Exploring substitutions in an antibody Fv against integrase

A phenylalanine sits near the end of a helix in integrase, the target here, with acidic glutamates close by on either side in the sequence. The binder is an antibody Fv with a heavy chain (HC) and a light chain (LC), each numbered sequentially.

Target sequence: MSNQVALARLGLEIAKMRKSCTPVPDRTFVMGMIEMAEFAEIIDTRTANRYRDALDAKFVERNTHLKGVSA

Starting design: VH: EVQLLESGGGLVQPGGSLRLSCAASGFTDRNLPASWVRQAPGKGLEWVSSILIDPNDKYYADSVKGRFTISRDNSKNTLYLQMNSLRAEDTAVYYCARKYVKRGGGIIFETVWGQGTTVTVSS VL: QAVLTQPASLSASPGASASLTCTLRSGLSVGDYSIYWYQQKPGSPPQYLLRYLSDSRKQQGSGVPSRFSGSKDASANAGILLISGLQSEDEADYYCMIWHNNGHVFGGGTKLTVL

Computed backbone of the complex, before any changes:
Amino acid sequence: MSNQVALARLGLEIAKMRKSCTPVPDRTFVMGMIEMAEFAEIIDTRTANRYRDALDAKFVERNTHLKGVSA
Amino acid sequence: EVQLLESGGGLVQPGGSLRLSCAASGFTDRNLPASWVRQAPGKGLEWVSSILIDPNDKYYADSVKGRFTISRDNSKNTLYLQMNSLRAEDTAVYYCARKYVKRGGGIIFETVWGQGTTVTVSS
Amino acid sequence: QAVLTQPASLSASPGASASLTCTLRSGLSVGDYSIYWYQQKPGSPPQYLLRYLSDSRKQQGSGVPSRFSGSKDASANAGILLISGLQSEDEADYYCMIWHNNGHVFGGGTKLTVL
Repeated sequence: MSNQVALARLGLEIAKMRKSCTPVPDRTFVMGMIEMAEFAEIIDTRTANRYRDALDAKFVERNTHLKGVSA
Repeated sequence: EVQLLESGGGLVQPGGSLRLSCAASGFTDRNLPASWVRQAPGKGLEWVSSILIDPNDKYYADSVKGRFTISRDNSKNTLYLQMNSLRAEDTAVYYCARKYVKRGGGIIFETVWGQGTTVTVSS
Repeated sequence: QAVLTQPASLSASPGASASLTCTLRSGLSVGDYSIYWYQQKPGSPPQYLLRYLSDSRKQQGSGVPSRFSGSKDASANAGILLISGLQSEDEADYYCMIWHNNGHVFGGGTKLTVL
């Protein structure tokens, strides 16, 4: 599997956070994918940190939306 | 239960060649990054070469570029290091190391090491 | 200037703690790297201990006792391996490693003596 396919899949999983009904376990899953990619040396630590920041931004956005809807 | 076993070391004259092998057993993931790391007598660890999950991604220490070639045969679950134009400073124990994902009550990312094979380059 | 610098030796008493440092050269920031730690006993290959990026991103190797832990000292630009409750079997060489410029870079190693 090429690195490009793995990176495209990772980007897709981060984007799916926008509509997640279960953002906490989904964040944990995607964080594991980022750690695997760094471990497998598909991405370096700086790139992995950029993905972590993007994931957390999507998670905060989604979590805020869900709390606002239930409020 | 995973194991790495290096072979192919020996005594060789300067300018000679050797091919090291690292046979893996018990690994279910055959494509994770693998490396050669050497240790000269009484010295520390020195990275030599890595092959990544994409087999076209091969990297070498400056001291071995152009002389050493890393390769992998996934059907035999074996890592290779072709060493050409050997020099006295290449004398070392050569270890293979492989990334390993251990599954159980969680996922643990590890590096597994072999026992090493000794290369001696002398006149 | 070496990319990673470790003190050549360190001594500590059984039951005490040892703090092993791995300092990155100027121009590199320890916050940008996962620091990998390995133990090597005489006549044996290295064994993986743990990796540390941050308190939220760290992982012990399988079977590695919890008395081994990683951290960083940002003001010293260093990764740290802490070994608490020192036992005689902890006497070994310890190496740090980072993935830098598409290669692995090891420190020179620290010989830990437990007296």

All structures and outcomes are computed rather than measured, with each effect on binding judged from the interface of a predicted complex.

Trial 1 substitutes Y to N at position 100, in HC CDR3. The starting design has no reliable placement on the target, so the tyrosine's contacts are unknown. The prediction is essentially unchanged, and the smaller, polar residue is not kept.

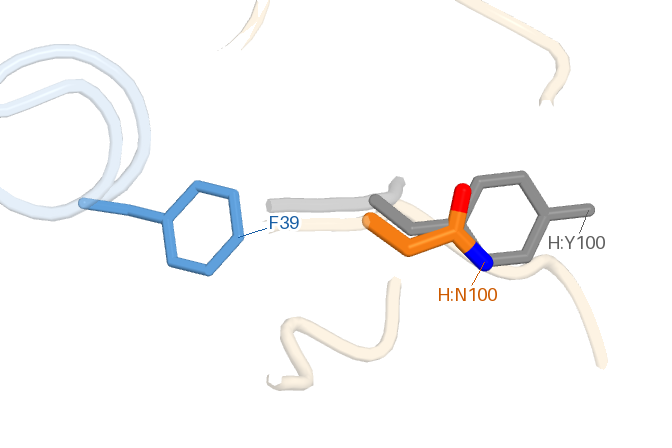
HC Y to N at position 100 beside target F39, with the old side chain gray, the new one orange and target residues blue. Only one of the repeated predictions is pictured each time, with dashes for its possible hydrogen bonds; some don't hold up in repeat predictions, and the text doesn't count them.

Trial 2 changes K to I at position 99 of the HC, replacing a charged CDR3 residue of unknown contacts with a branched hydrocarbon. It comes out behind the start in the prediction. Neither complex is certain enough to show why.

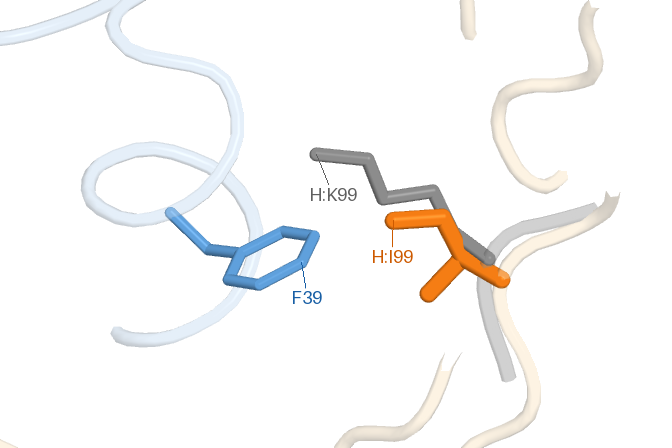
HC K to I at position 99 near target F39, with the old binder laid onto the new pose.

Trial 3 replaces the same HC lysine with an aromatic residue, K to Y at position 99. This is predicted to weaken binding, and the placement stays uncertain. Since two different neutral residues fall behind, the lysine's charge or flexibility may matter.

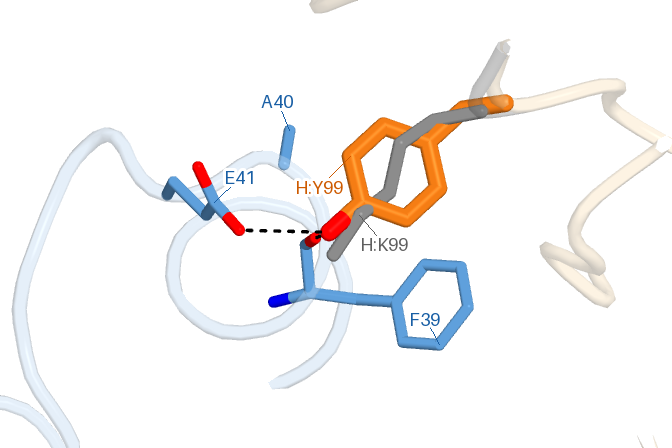
HC K to Y at position 99, with target F39, A40 and E41.

Trial 4 moves to LC CDR1 with Y to T at position 33, another tyrosine without known partners. The design comes out level with the start in the prediction and is set aside. Removing the ring leaves the binding mode unresolved.

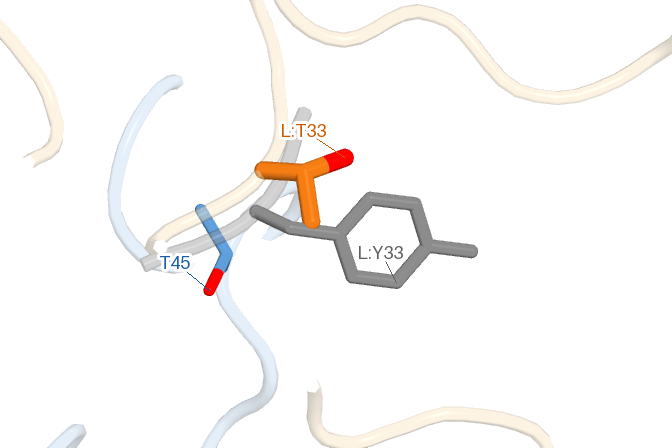
LC Y to T at position 33, with target T45.

Trial 5 removes a negative charge of unknown role from HC CDR3, through E to A at position 110. Predicted binding is about the same, so the glutamate stays. There are still no dependable contacts to interpret.

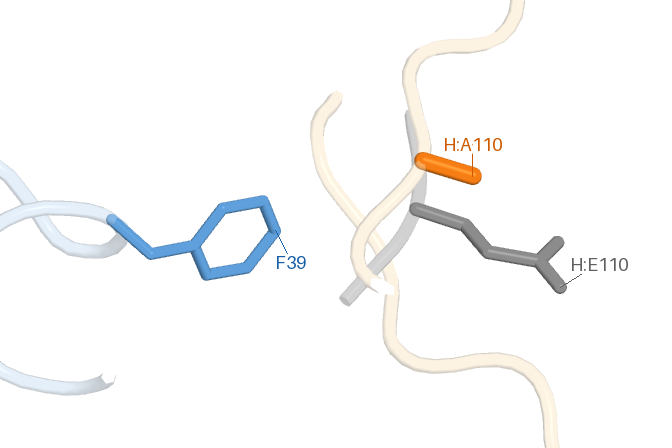
HC E to A at position 110, with target F39.

Trial 6 substitutes R to M at position 57, in LC CDR2, where the arginine's contacts are also undefined. The prediction puts it on a par with the start, which remains the best design so far. The complex does take a defined arrangement, with the methionine against target E35 and R52, but a clearer picture need not mean stronger predicted binding.

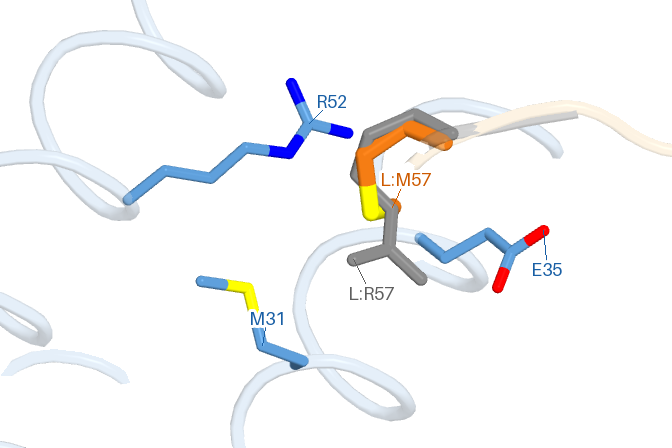
LC R to M at position 57, with target M31, E35 and R52.

Trial 7 changes P to V at position 33 in HC CDR1 only after the LC has been examined once more: this trial itself is L to F at position 53, in LC CDR2, where the leucine has no established partners. The variant is expected to be a weaker binder. Its placement is unreliable, so contacts cannot explain the loss.

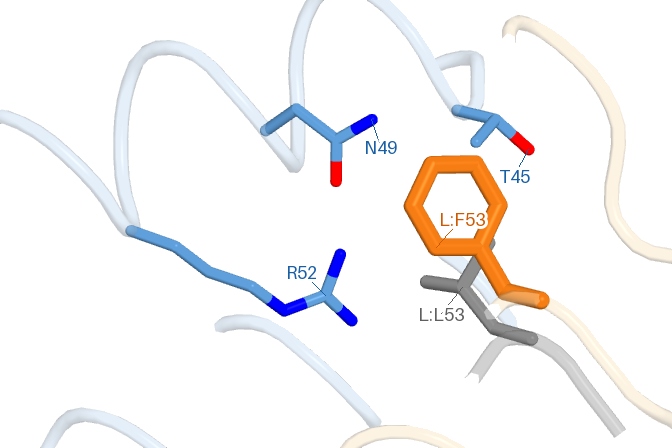
LC L to F at position 53, with target T45, N49 and R52.

Trial 8 makes that separate HC substitution, P to V at position 33, replacing a proline whose contacts are unknown. The modelled interface improves, and this becomes the best design so far. The Fv now has a defined position, with the valine against target A40 and E41, where the helix gives way to a loop. Valine may fit this corner well, or removing proline may free the CDR backbone.

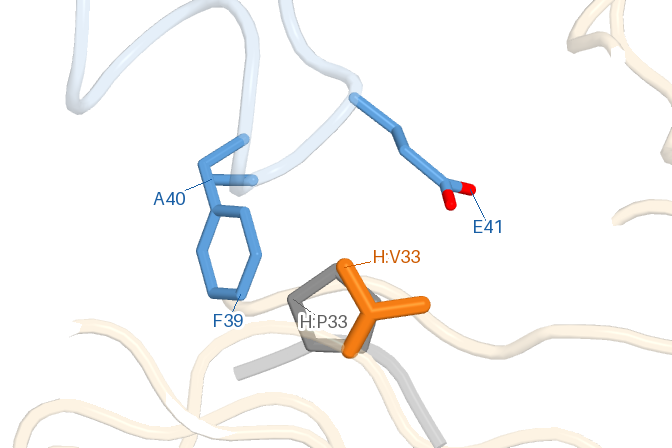
HC P to V at position 33, with target F39, A40 and E41.

Trial 9 takes that HC valine, in contact with target A40 and E41, and substitutes V to K at position 33. The design falls far behind in the prediction. Its defined placement disappears despite the chance of pairing with E41, suggesting that this spot suits a compact side chain better than a long, charged one.

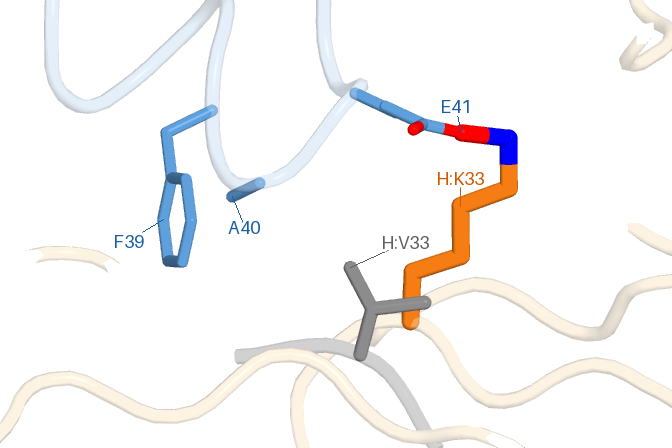
HC V to K at position 33, with target F39, A40 and E41.

Trial 10 changes V to L at position 101, in HC CDR3, where valine touches target M36. Predicted binding holds steady, and valine is retained. Leucine meets the same methionine, so its extra carbon seems to add little. Elsewhere, LC R57 comes near the similarly charged target R27.

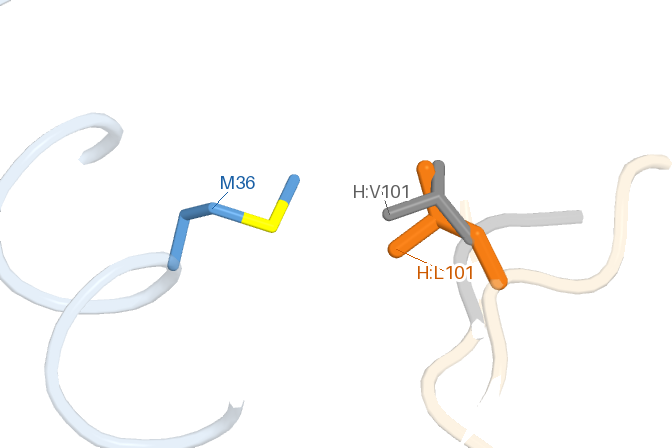
HC V to L at position 101, with target M36.

Trial 11 substitutes W to K at position 99, in LC CDR3. The tryptophan lies against target loop residues E41, I43 and D44. The two designs are about even in the prediction, so the substitution is not adopted. Lysine contacts only E41 but hydrogen bonds to its backbone, perhaps offsetting the lost ring contacts. LC D32 also reaches target R46, while LC S34 loses a backbone hydrogen bond to target T45.

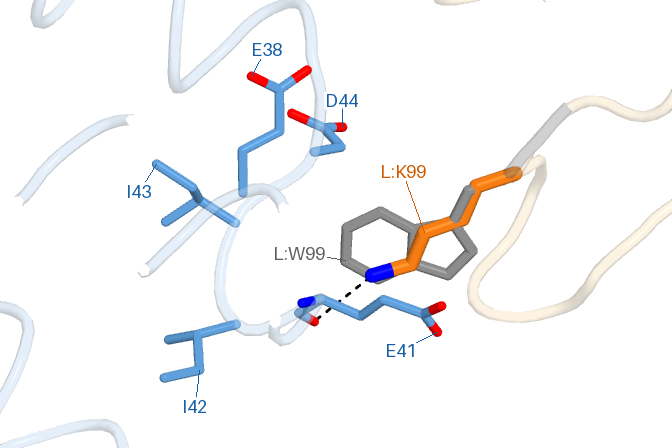
LC W to K at position 99, with target E38 and E41 through D44.

Trial 12 changes R to K at position 57 of the LC. In the best design so far, this arginine forms a salt bridge with target E35 and touches target M31 and R52, despite sharing the latter's charge. The modelled interface deteriorates, and the placement becomes uncertain. Positive charge alone appears insufficient. Side-chain shape may matter, although methionine was tolerated in the starting design.

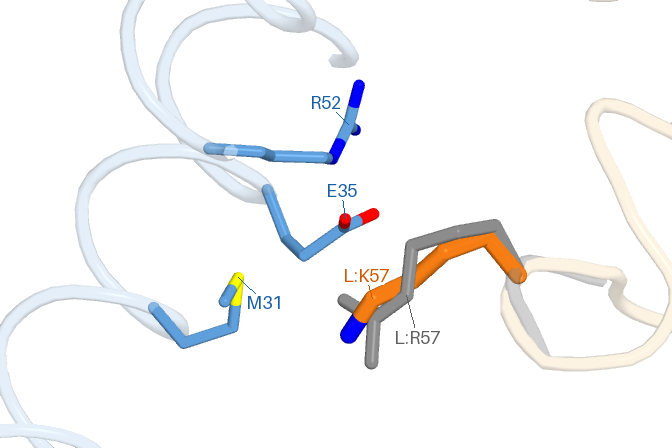
LC R to K at position 57, with target M31, E35 and R52.

Trial 13 substitutes T to I at position 111, in HC CDR3, where threonine only grazes target F39. This is predicted to strengthen binding greatly and is carried forward alongside HC V33. Isoleucine rests against the phenylalanine, and a larger, wholly nonpolar side chain probably covers the ring better. Neighbouring shifts may contribute: LC R51 gains contact with F39, and HC I107 replaces HC V101 against target M36. LC R57 leaves target M31.

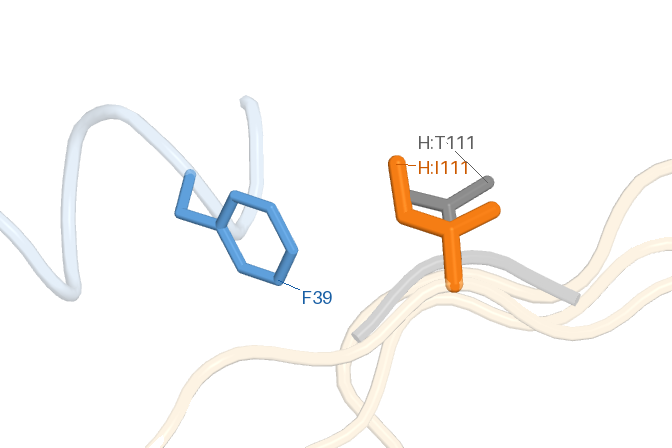
HC T to I at position 111, with target F39.

Trial 14 changes L to F at position 52, in HC CDR2, where leucine lies against target E41. The result is expected to be a much weaker binder. Phenylalanine still touches E41, and HC V101 regains target M36, so the contacts do not explain the drop. The rigid ring may simply be too bulky.

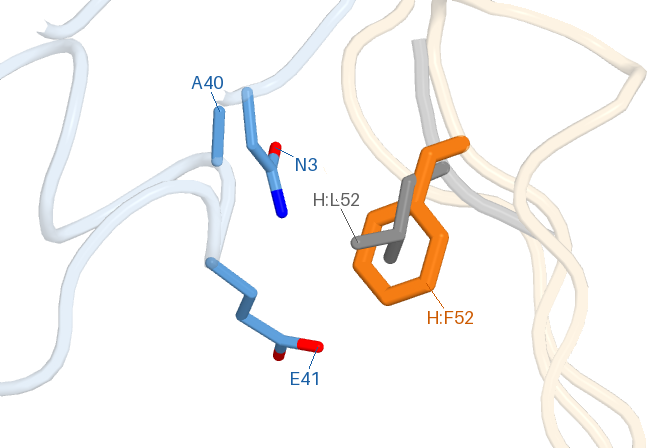
HC L to F at position 52, with target N3, A40 and E41.

Trial 15 substitutes W to R at position 99 of the LC, where tryptophan still touches target E41, I43 and D44. The design comes out ahead in the prediction and is kept. Arginine lies against E41, forms a salt bridge with it, and hydrogen bonds to the backbones of E41 and I43. HC V101 also returns to target M36. Arginine's broad guanidinium group probably engages this loop more fully than lysine can, though lysine was tried before HC I111 was present.

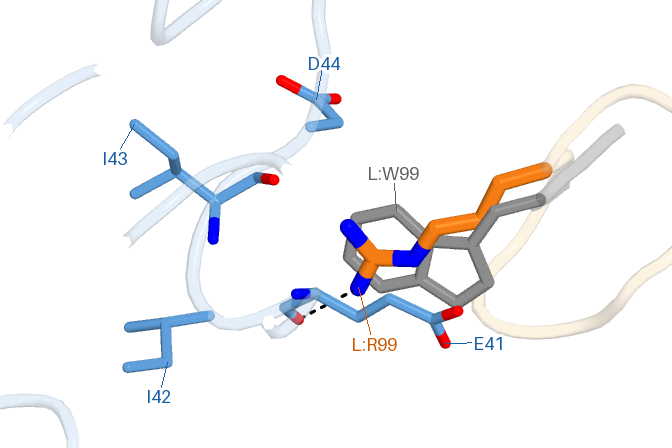
LC W to R at position 99, with target E41, I42, I43 and D44.

The overall best design combines HC P to V at position 33, HC T to I at position 111 and LC W to R at position 99. It comes out far ahead of the start in the prediction, with moderate confidence in its interface.

Final design: VH: EVQLLESGGGLVQPGGSLRLSCAASGFTDRNLVASWVRQAPGKGLEWVSSILIDPNDKYYADSVKGRFTISRDNSKNTLYLQMNSLRAEDTAVYYCARKYVKRGGGIIFEIVWGQGTTVTVSS VL: QAVLTQPASLSASPGASASLTCTLRSGLSVGDYSIYWYQQKPGSPPQYLLRYLSDSRKQQGSGVPSRFSGSKDASANAGILLISGLQSEDEADYYCMIRHNNGHVFGGGTKLTVL

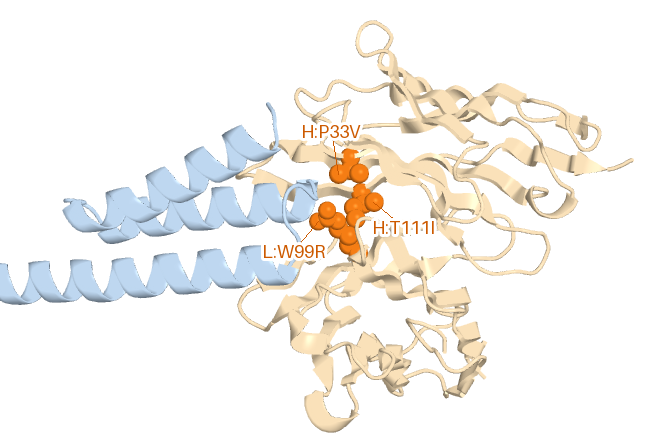
The whole final complex, with the target pale blue, the binder pale orange and side chains that differ from the start as orange spheres.

Against this target, the predictions favor nonpolar cover over the helix. HC L32, F109 and I111 surround target F39, while HC L32, V101 and F109 meet target M36. At the helix's end, they favor a compact valine at HC 33 and leucine at HC 52.

Around that patch, they favor positive charges and hydrogen bonding groups. Target E41 pairs with HC K99 and LC R99, both of which also bond to target backbone, and it hydrogen bonds with LC H104. LC R51 pairs with target E35, LC S34 bonds to target E38 and T45, and HC D57 bonds to target N3.

The predictions disfavor lysine at HC 33 or LC 57, phenylalanine at HC 52 or LC 53, and isoleucine or tyrosine in place of HC K99. Added bulk or charge appears to help only where its shape suits the target surface beside it.